The target was a DNA-binding MltR family transcriptional regulator from Enterobacterales.

Target sequence: MTVFTEDQVLEMLSGQTNLNDFLHAANAILLSGIKQFLPHLFINNDEDIREFAVKPLLAKSGPLDSIDVSLRLIYALGKIKKPVYADILLFSQLDEHLKAGAEIVEFHEETAYEFIQNLSCVTDNTLMFQSVEKMKFAGFETFSKARYGNLVRTALSLAVTDLLKELTYECDADH

Starting nanobody (VHH), numbered sequentially: DVQLVESGGGLVQPGGSLRLSCAASESISSLYAMAWYRQGPGEQRELVAVIRAHGSPYYADSVKGRFTISRDNAKNMVYLLMSNLRPEDTAVYYCNRSASGPWGQGTQVTVSS

This is the structural model for those sequences.
Amino acid sequence: MTVFTEDQVLEMLSGQTNLNDFLHAANAILLSGIKQFLPHLFINNDEDIREFAVKPLLAKSGPLDSIDVSLRLIYALGKIKKPVYADILLFSQLDEHLKAGAEIVEFHEETAYEFIQNLSCVTDNTLMFQSVEKMKFAGFETFSKARYGNLVRTALSLAVTDLLKELTYECDADH
Amino acid sequence: DVQLVESGGGLVQPGGSLRLSCAASESISSLYAMAWYRQGPGEQRELVAVIRAHGSPYYADSVKGRFTISRDNAKNMVYLLMSNLRPEDTAVYYCNRSASGPWGQGTQVTVSS
């Protein structure tokens, strides 16, 4: 069981040099958070239920070893709100989209900016999003591509930590 | 390739209203939001509003409470309802997924007392 602190998540993601690798790492982190959350949805007091139903569902390559399926279950049970559901799903969908293509996408490219606009957890961080907007519209004569790309990575990294917090609180509350 | 055509601009008095429309030639992937931008005379292009794929909006501070963005996915349309218009809202308005273009012709909004 992998438990990541906020500082560990930010350190892991700060090392990613392009959007493709970032999304792969981010989705691994989000899946880990989901898999820590999922056992609390089930009846844990019955050994037969744990051994013959829960354990096979959560196993590697099992049906709940997937963001798409597991996230829908969590959302259908009312354990996360729509913006959290939508944002985590978008991280998974863009990762799959970029894996299907051959192109490496840098943080300063339009694809990353277009993705940020679609994420509630980024646009709700008003100061961070306004900073991204300011640098984007000022152009690279004022700010380097590298400086802008680092800001984009930071905005996305904070988004991942915010989404993880939404998964952690339900686990802490339930016994 | 998706083509985006803006319309609905015009001349209006302060306090007036306009509805801008953006027609897409085909549906837009759910991976992306749609947005309205504007560029005033001698100014930088700026973000006005975003409509996310799941339907939630975002507004720049300068237009909050006065403008409403919406989308009709069945018609491949994005709208910007502008109310209580002010002279400083005078600009060419652009609908786009991207901040960098390519930009269409836009639609001129002029608020003149």
């Amino acid at each position: 069981m992998t438990v990541f602190t906020e500082d560990q998540v930010l350190e892991m993601l700060s090392g990613q040099t392009n959007l493709n690798d970032f999304l792969h790492a981010a989705n691994a982190i989000l899946l880990s958070g989901i898999k820590q959350f999922l056992p609390h949805l089930f009846i844990n007091n019955d050994e037969d239920i744990r051994e013959f139903a829960v354990k096979p569902l959560l196993a590697k390559s099992g049906p709940l070893d997937s963001i798409d399926v597991s996230l829908r279950l969590i959302y259908a049970l009312g354990k996360i709100k729509k913006p959290v559901y939508a944002d985590i799903l978008l991280f998974s969908q863009l990762d799959e989209h970029l894996k299907a293509g051959a192109e490496i996408v840098e943080f300063h490219e339009e694809t990353a900016y277009e993705f940020i606009q679609n994420l509630s957890c980024v646009t709700d961080n008003t100061l961070m999003f306004q900073s991204v907007e300011k640098m984007k519209f000022a152009g690279f004569e004022t700010f380097s591509k590298a400086r802008y790309g680092n800001l984009v990575r930071t905005a996305l990294s904070l988004a991942v930590t915010d989404l993880l917090k939404e998964l952690t609180y339900e686990c802490d509350a339930d016994h | 390739d998706v083509q985006l055509v803006e319309s609905g601009g015009g001349l209006v008095q302060p306090g007036g209203s306009l509805r801008l429309s953006c027609a897409a030639s085909e549906s837009i992937s759910s991976l992306y939001a749609m947005a309205w931008y504007r560029q005033g005379p001698g100014e930088q292009r700026e973000l006005v509003a975003v409509i996310r794929a799941h339907g939630s909006p975002y507004y720049a501070d300068s237009v909050k409470g006065r403008f409403t963005i919406s989308r009709d996915n069945a018609k491949n349309m994005v709208y910007l309802l502008m109310s209580n218009l002010r002279p400083e809202d005078t600009a060419v308005y652009y609908c786009n997924r991207s901040a960098s273009g390519p930009w269409g012709q836009g639609t001129q909004v002029t608020v003149s007392s």

Every structure and binding outcome here was predicted, and none was measured.

The first variant carried R97N in the binder's CDR3, where the arginine formed a salt bridge with target E114. This variant was predicted to bind far worse than the starting design, which remained the template for further edits. No reliable pose emerged, possibly because the shorter, neutral asparagine could not replace the charge pair.

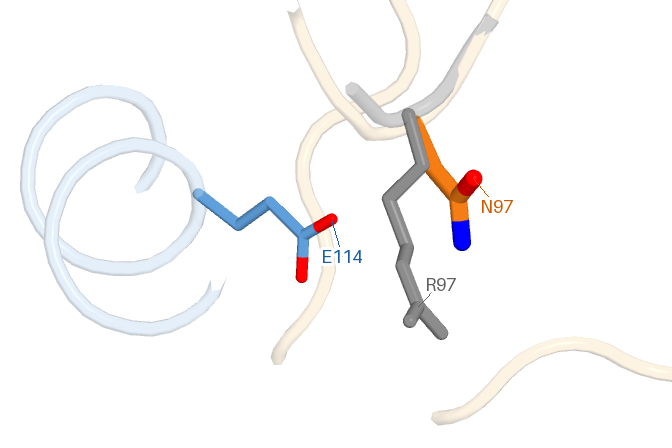
R97N overlaid on the template's pose near target E114, with the old side chain gray, the new one orange and the target blue. Only one of the repeated predictions is pictured each time, with dashes for its possible hydrogen bonds; the description keeps to bonds found in a majority of the models.

Next came L31W in CDR1 with S98H in CDR3. L31 lay against target Q93, L94 and H97, its backbone hydrogen-bonding to N118, while S98 bonded to target E110. The predicted change in binding was a large decrease. The binder could not be placed confidently; either larger side chain might have crowded the interface.

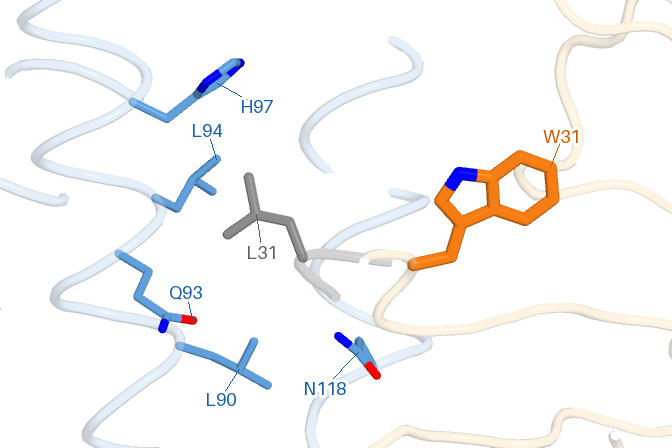
L31W overlaid on the template's pose, with target L90, Q93, L94, H97 and N118.

A33G removed a CDR1 methyl group where the binder touched target Q117 and N118. Following this edit, the target was expected to be bound about as well as by the template, which was retained. Glycine made a backbone hydrogen bond to N118, perhaps offsetting those lost by binder S30, L31 and H54.

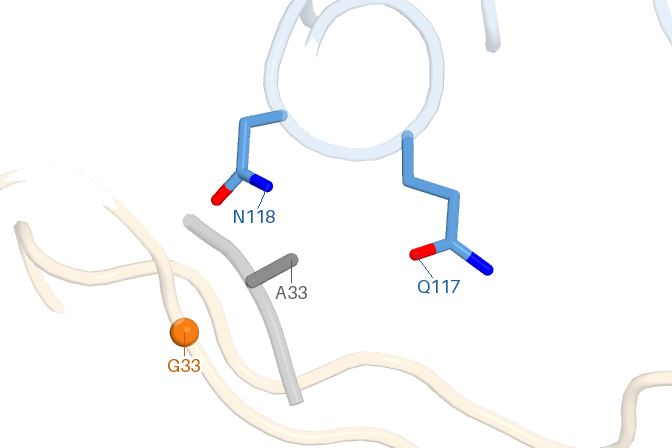
A33G beside target Q117 and N118.

Y32L replaced a CDR1 tyrosine resting on target E114. With this edit, the binder was predicted to bind far worse. Leucine only grazed E114, binder A33 lost its packing on target N118, and binder S30 and H54 lost backbone hydrogen bonds. The tyrosine may have helped seat the surrounding loops.

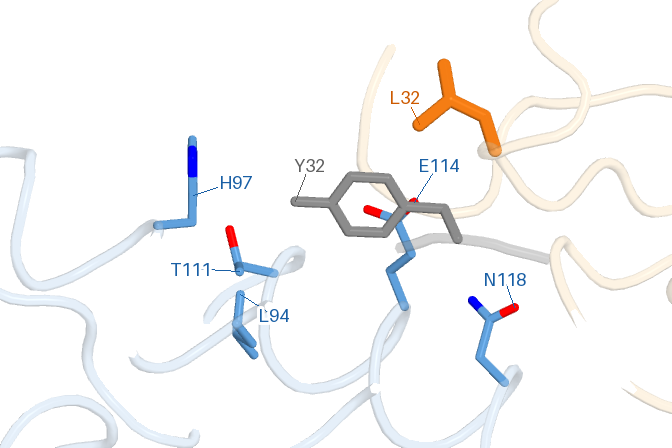
Y32L among target L94, H97, T111, E114 and N118.

A33P put proline in place of the CDR1 alanine lying against target Q117 and N118. This variant came out better in predicted binding and became the template. Proline packed against target E114 and N118, although binder S30, H54 and D61 lost hydrogen bonds. Its ring restricts the backbone and may have held the loop in a suitable shape.

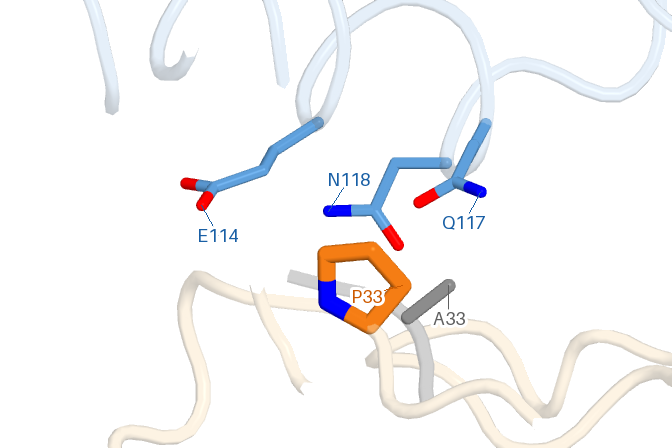
A33P beside target E114, Q117 and N118.

R52D reversed the charge of a CDR2 arginine that leaned on target N118 and S120 and hydrogen-bonded to T123. The computed effect was a steep fall in binding. There was no dependable pose to inspect, but aspartate was plausibly too short to span the same residues.

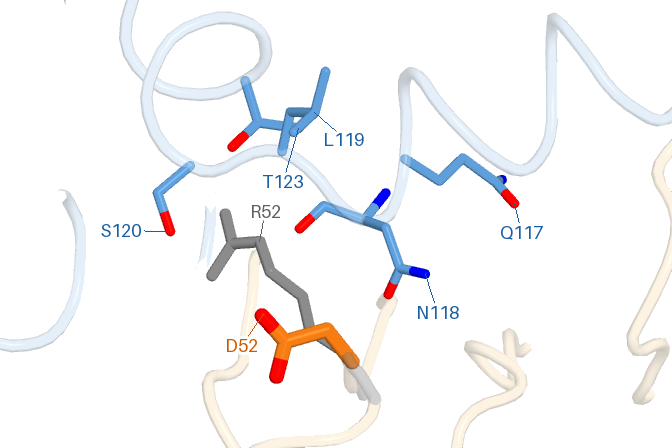
R52D overlaid on the template's pose, with target Q117, N118, L119, S120 and T123.

S98E and S100G changed CDR3 together. Both serines touched and hydrogen-bonded to target E110, and S100 also bonded to target K136. After these edits, the target was predicted to be bound far less well than by the template, and no convincing pose was found. Glutamate might have repelled E110, or glycine might have loosened the loop.

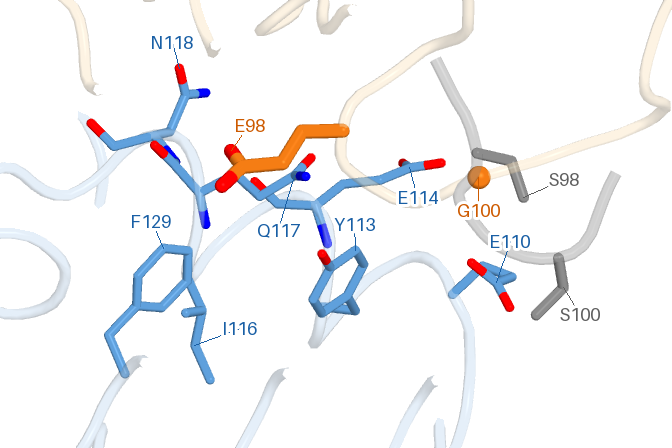
S98E and S100G overlaid on the template's pose, with target residues including E110, Y113 and E114.

Y32H exchanged the CDR1 tyrosine, which in this template only brushed target H97, E114 and N118. With histidine there, the binder was expected to bind worse. H32 hydrogen-bonded to E114, but packing was lost between binder L31 and target H97, and between binder R97 and target E114. The new bond apparently did not repay those losses.

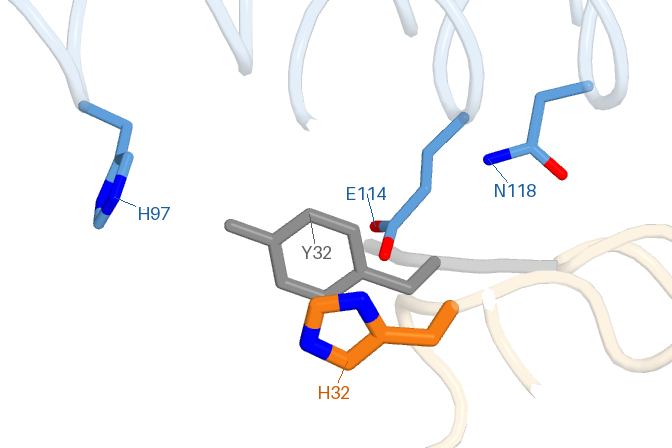
Y32H beside target H97, E114 and N118.

I28F enlarged a CDR1 residue that had no persistent contact with the target. The verdict was better predicted binding, and F28 joined P33 in the template. Phenylalanine made no lasting contact either, so the contacts did not explain the gain; an effect on the loop's own packing was one possibility.

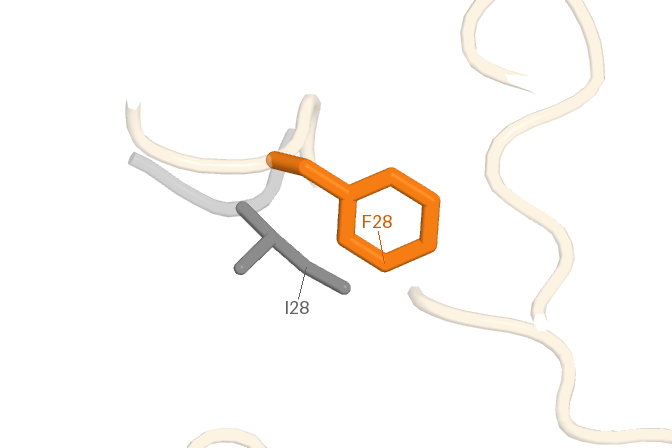
I28F, with no target residue close enough to be drawn.

L31F in CDR1 was then paired with H54N in CDR2. L31 touched target Q93 and H97 and bonded through its backbone to N118, while H54 rested on target A86, L89 and L90. The modelled change in binding was a decrease. F31 traded H97 for L94 and N54 kept only A86, although binder P33 and A99 gained packing. Either edit could have spoiled the fit.

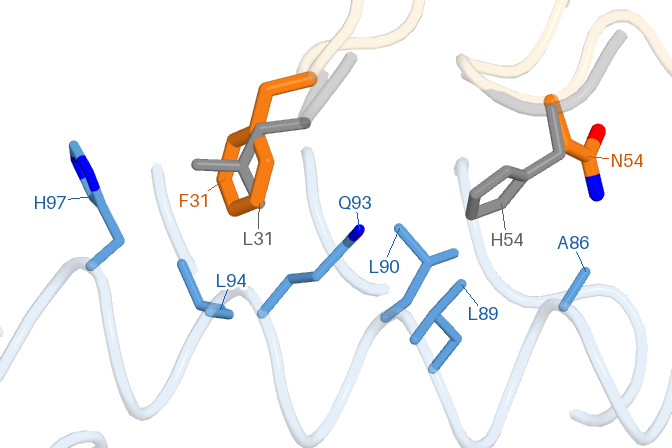
L31F and H54N with target A86, L89, L90, Q93, L94 and H97.

V50G removed a CDR2 side chain that sat against target Q117. Following this edit, the target was predicted to be bound far more weakly. Glycine made no steady contact, binder L31 lost its packing, and binder R52 lost a hydrogen bond to the Q117 backbone. Gains elsewhere, including a salt bridge from R52 to target D124, seemed unable to replace the valine's support.

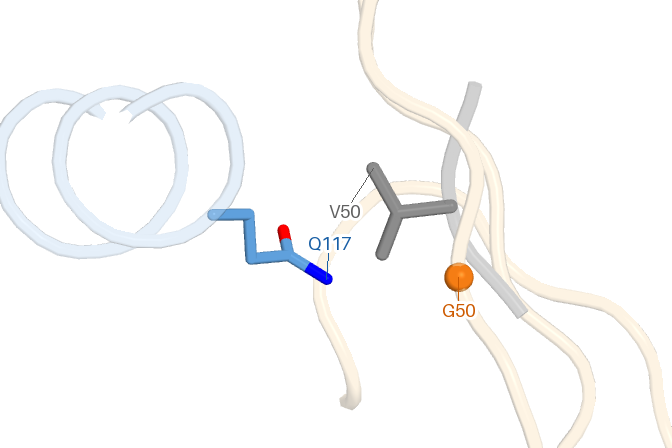
V50G beside target Q117.

A99M lengthened a CDR3 alanine that touched target Y113. Once this edit was made, the binder was expected to bind far worse. Its placement was uncertain, but a site suited to a methyl group may have had no room for methionine.

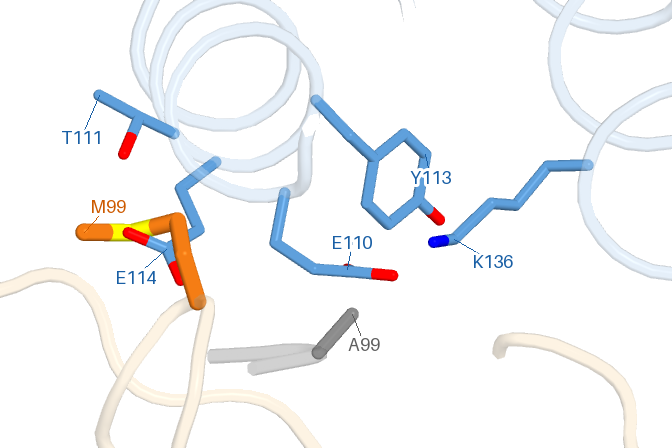
A99M overlaid on the template's pose, with target E110, T111, Y113, E114 and K136.

Y58F took the hydroxyl off a CDR2 tyrosine lying against target T123 and F129. Here the upshot was about the same predicted binding, and the template kept its tyrosine. Phenylalanine preserved the contacts, suggesting that the ring did the work.

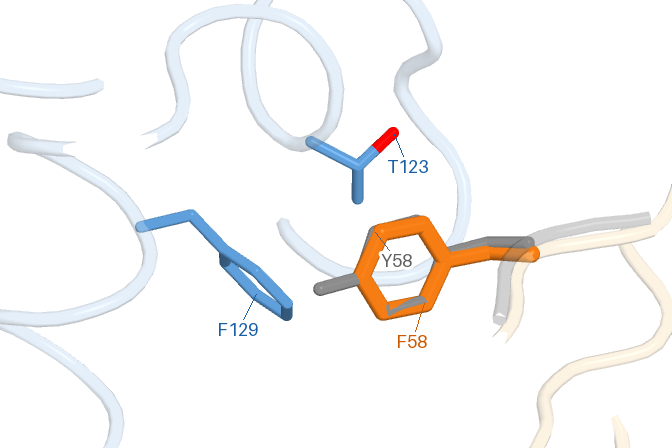
Y58F beside target T123 and F129.

R52L in CDR2 came with S98K in CDR3. R52 hydrogen-bonded to target T123 and the Q117 backbone and lay across N118 and S120, whereas S98 now only skimmed target E114. The computed result was a large drop in binding, with no trustworthy pose. Leucine's side chain cannot hydrogen-bond, which was a plausible cause, though the lysine could also have contributed.

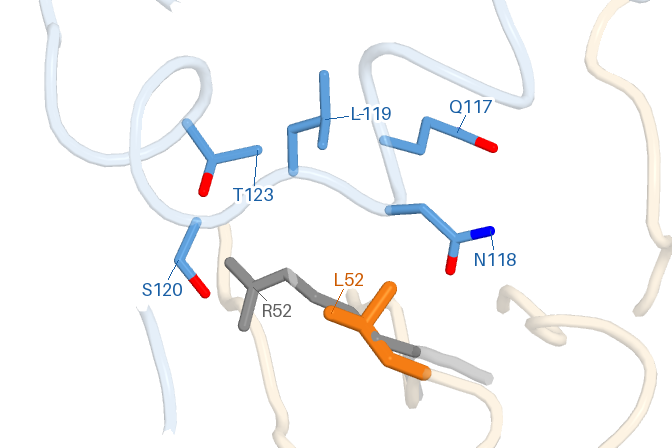
R52L overlaid on the template's pose, with target Q117, N118, L119, S120 and T123.

L31F was next made alone, replacing the CDR1 leucine against target Q93 and H97. After this edit, the target was predicted to be bound less well than by the template. Phenylalanine kept those contacts and the backbone bond to target N118, and also reached L94, so lost contacts were no explanation; the rigid ring may have fitted less comfortably. L31F could therefore have accounted for the earlier pair's decline, leaving the effect of H54N unresolved.

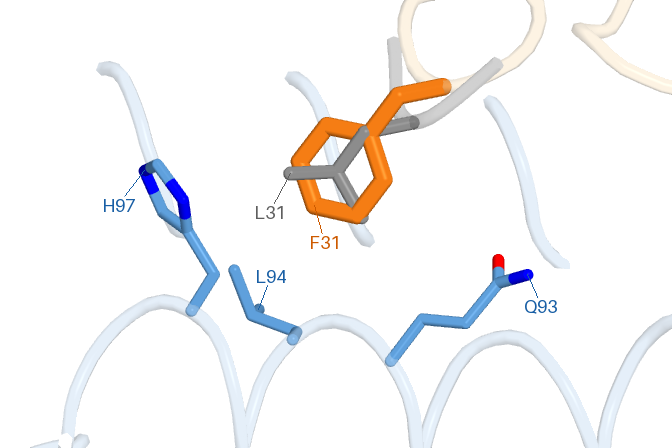
L31F beside target Q93, L94 and H97.

R52K and A53S altered neighbours in CDR2. R52 reached across target N118 and S120, bonding to T123 and the Q117 backbone, and the backbone of A53 bonded to target N118. With both edits made, the binder was predicted to bind better, and it became the template. Lysine kept the arginine's contacts, and serine added a side-chain hydrogen bond to N118. Binder Y32 also gained packing on target L94 and T111, as did P33 on target Q117. The added bond was an attractive explanation, but neither edit was tested alone.

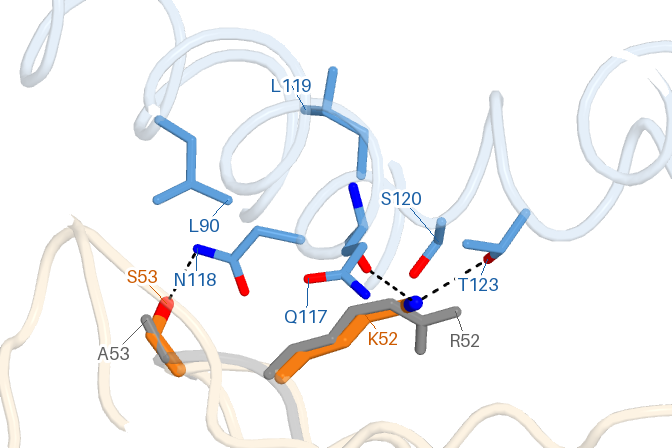
R52K and A53S with target L90, Q117, N118, L119, S120 and T123.

S53H replaced that CDR2 serine, which held target N118 through both backbone and side chain. This variant turned out far worse in predicted binding. Histidine retained the hydrogen bonds and packed against target L90 and N118, while binder P33 lost touch with target Q117. Those changes hardly explained so large a fall, though the ring may have been too bulky for a site that accepted alanine and serine.

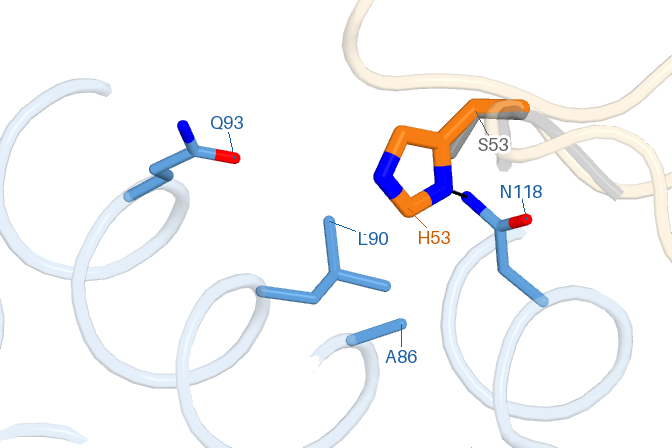
S53H among target A86, L90, Q93 and N118.

The best design thus carried I28F, A33P, R52K and A53S. It had a confidently modelled interface and was predicted to bind far better than the start.

Final sequence: DVQLVESGGGLVQPGGSLRLSCAASESFSSLYPMAWYRQGPGEQRELVAVIKSHGSPYYADSVKGRFTISRDNAKNMVYLLMSNLRPEDTAVYYCNRSASGPWGQGTQVTVSS

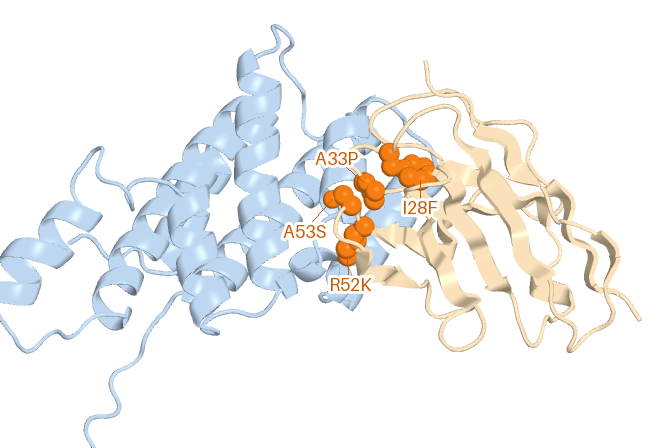
The final complex, with the target pale blue, the binder pale orange and side chains that differ from the start as orange spheres.

Overall, the predictions favored a binder that gathered CDR1 and CDR2 around target Q117 and N118. In CDR1, that meant leucine at 31 against target Q93 and H97, tyrosine at 32 and proline at 33 near E114, and phenylalanine at 28 outside the contact surface. In CDR2, it meant valine at 50 against target Q117, a long, positive hydrogen-bond donor at 52 reaching T123, a small residue at 53 beside N118, and an aromatic ring at 58 on F129. Binder H54 covered target A86 and L90, and framework residues Y37, L47 and D61, which were never varied, completed the interface.

The predictions disfavored aromatic bulk at 31 or 53, leucine or histidine at 32, glycine at 50 and aspartate at 52. They also favored leaving CDR3 alone, particularly R97 and the small A99: although that loop was not among the final design's steady contacts, every variant that altered it was predicted to bind far worse.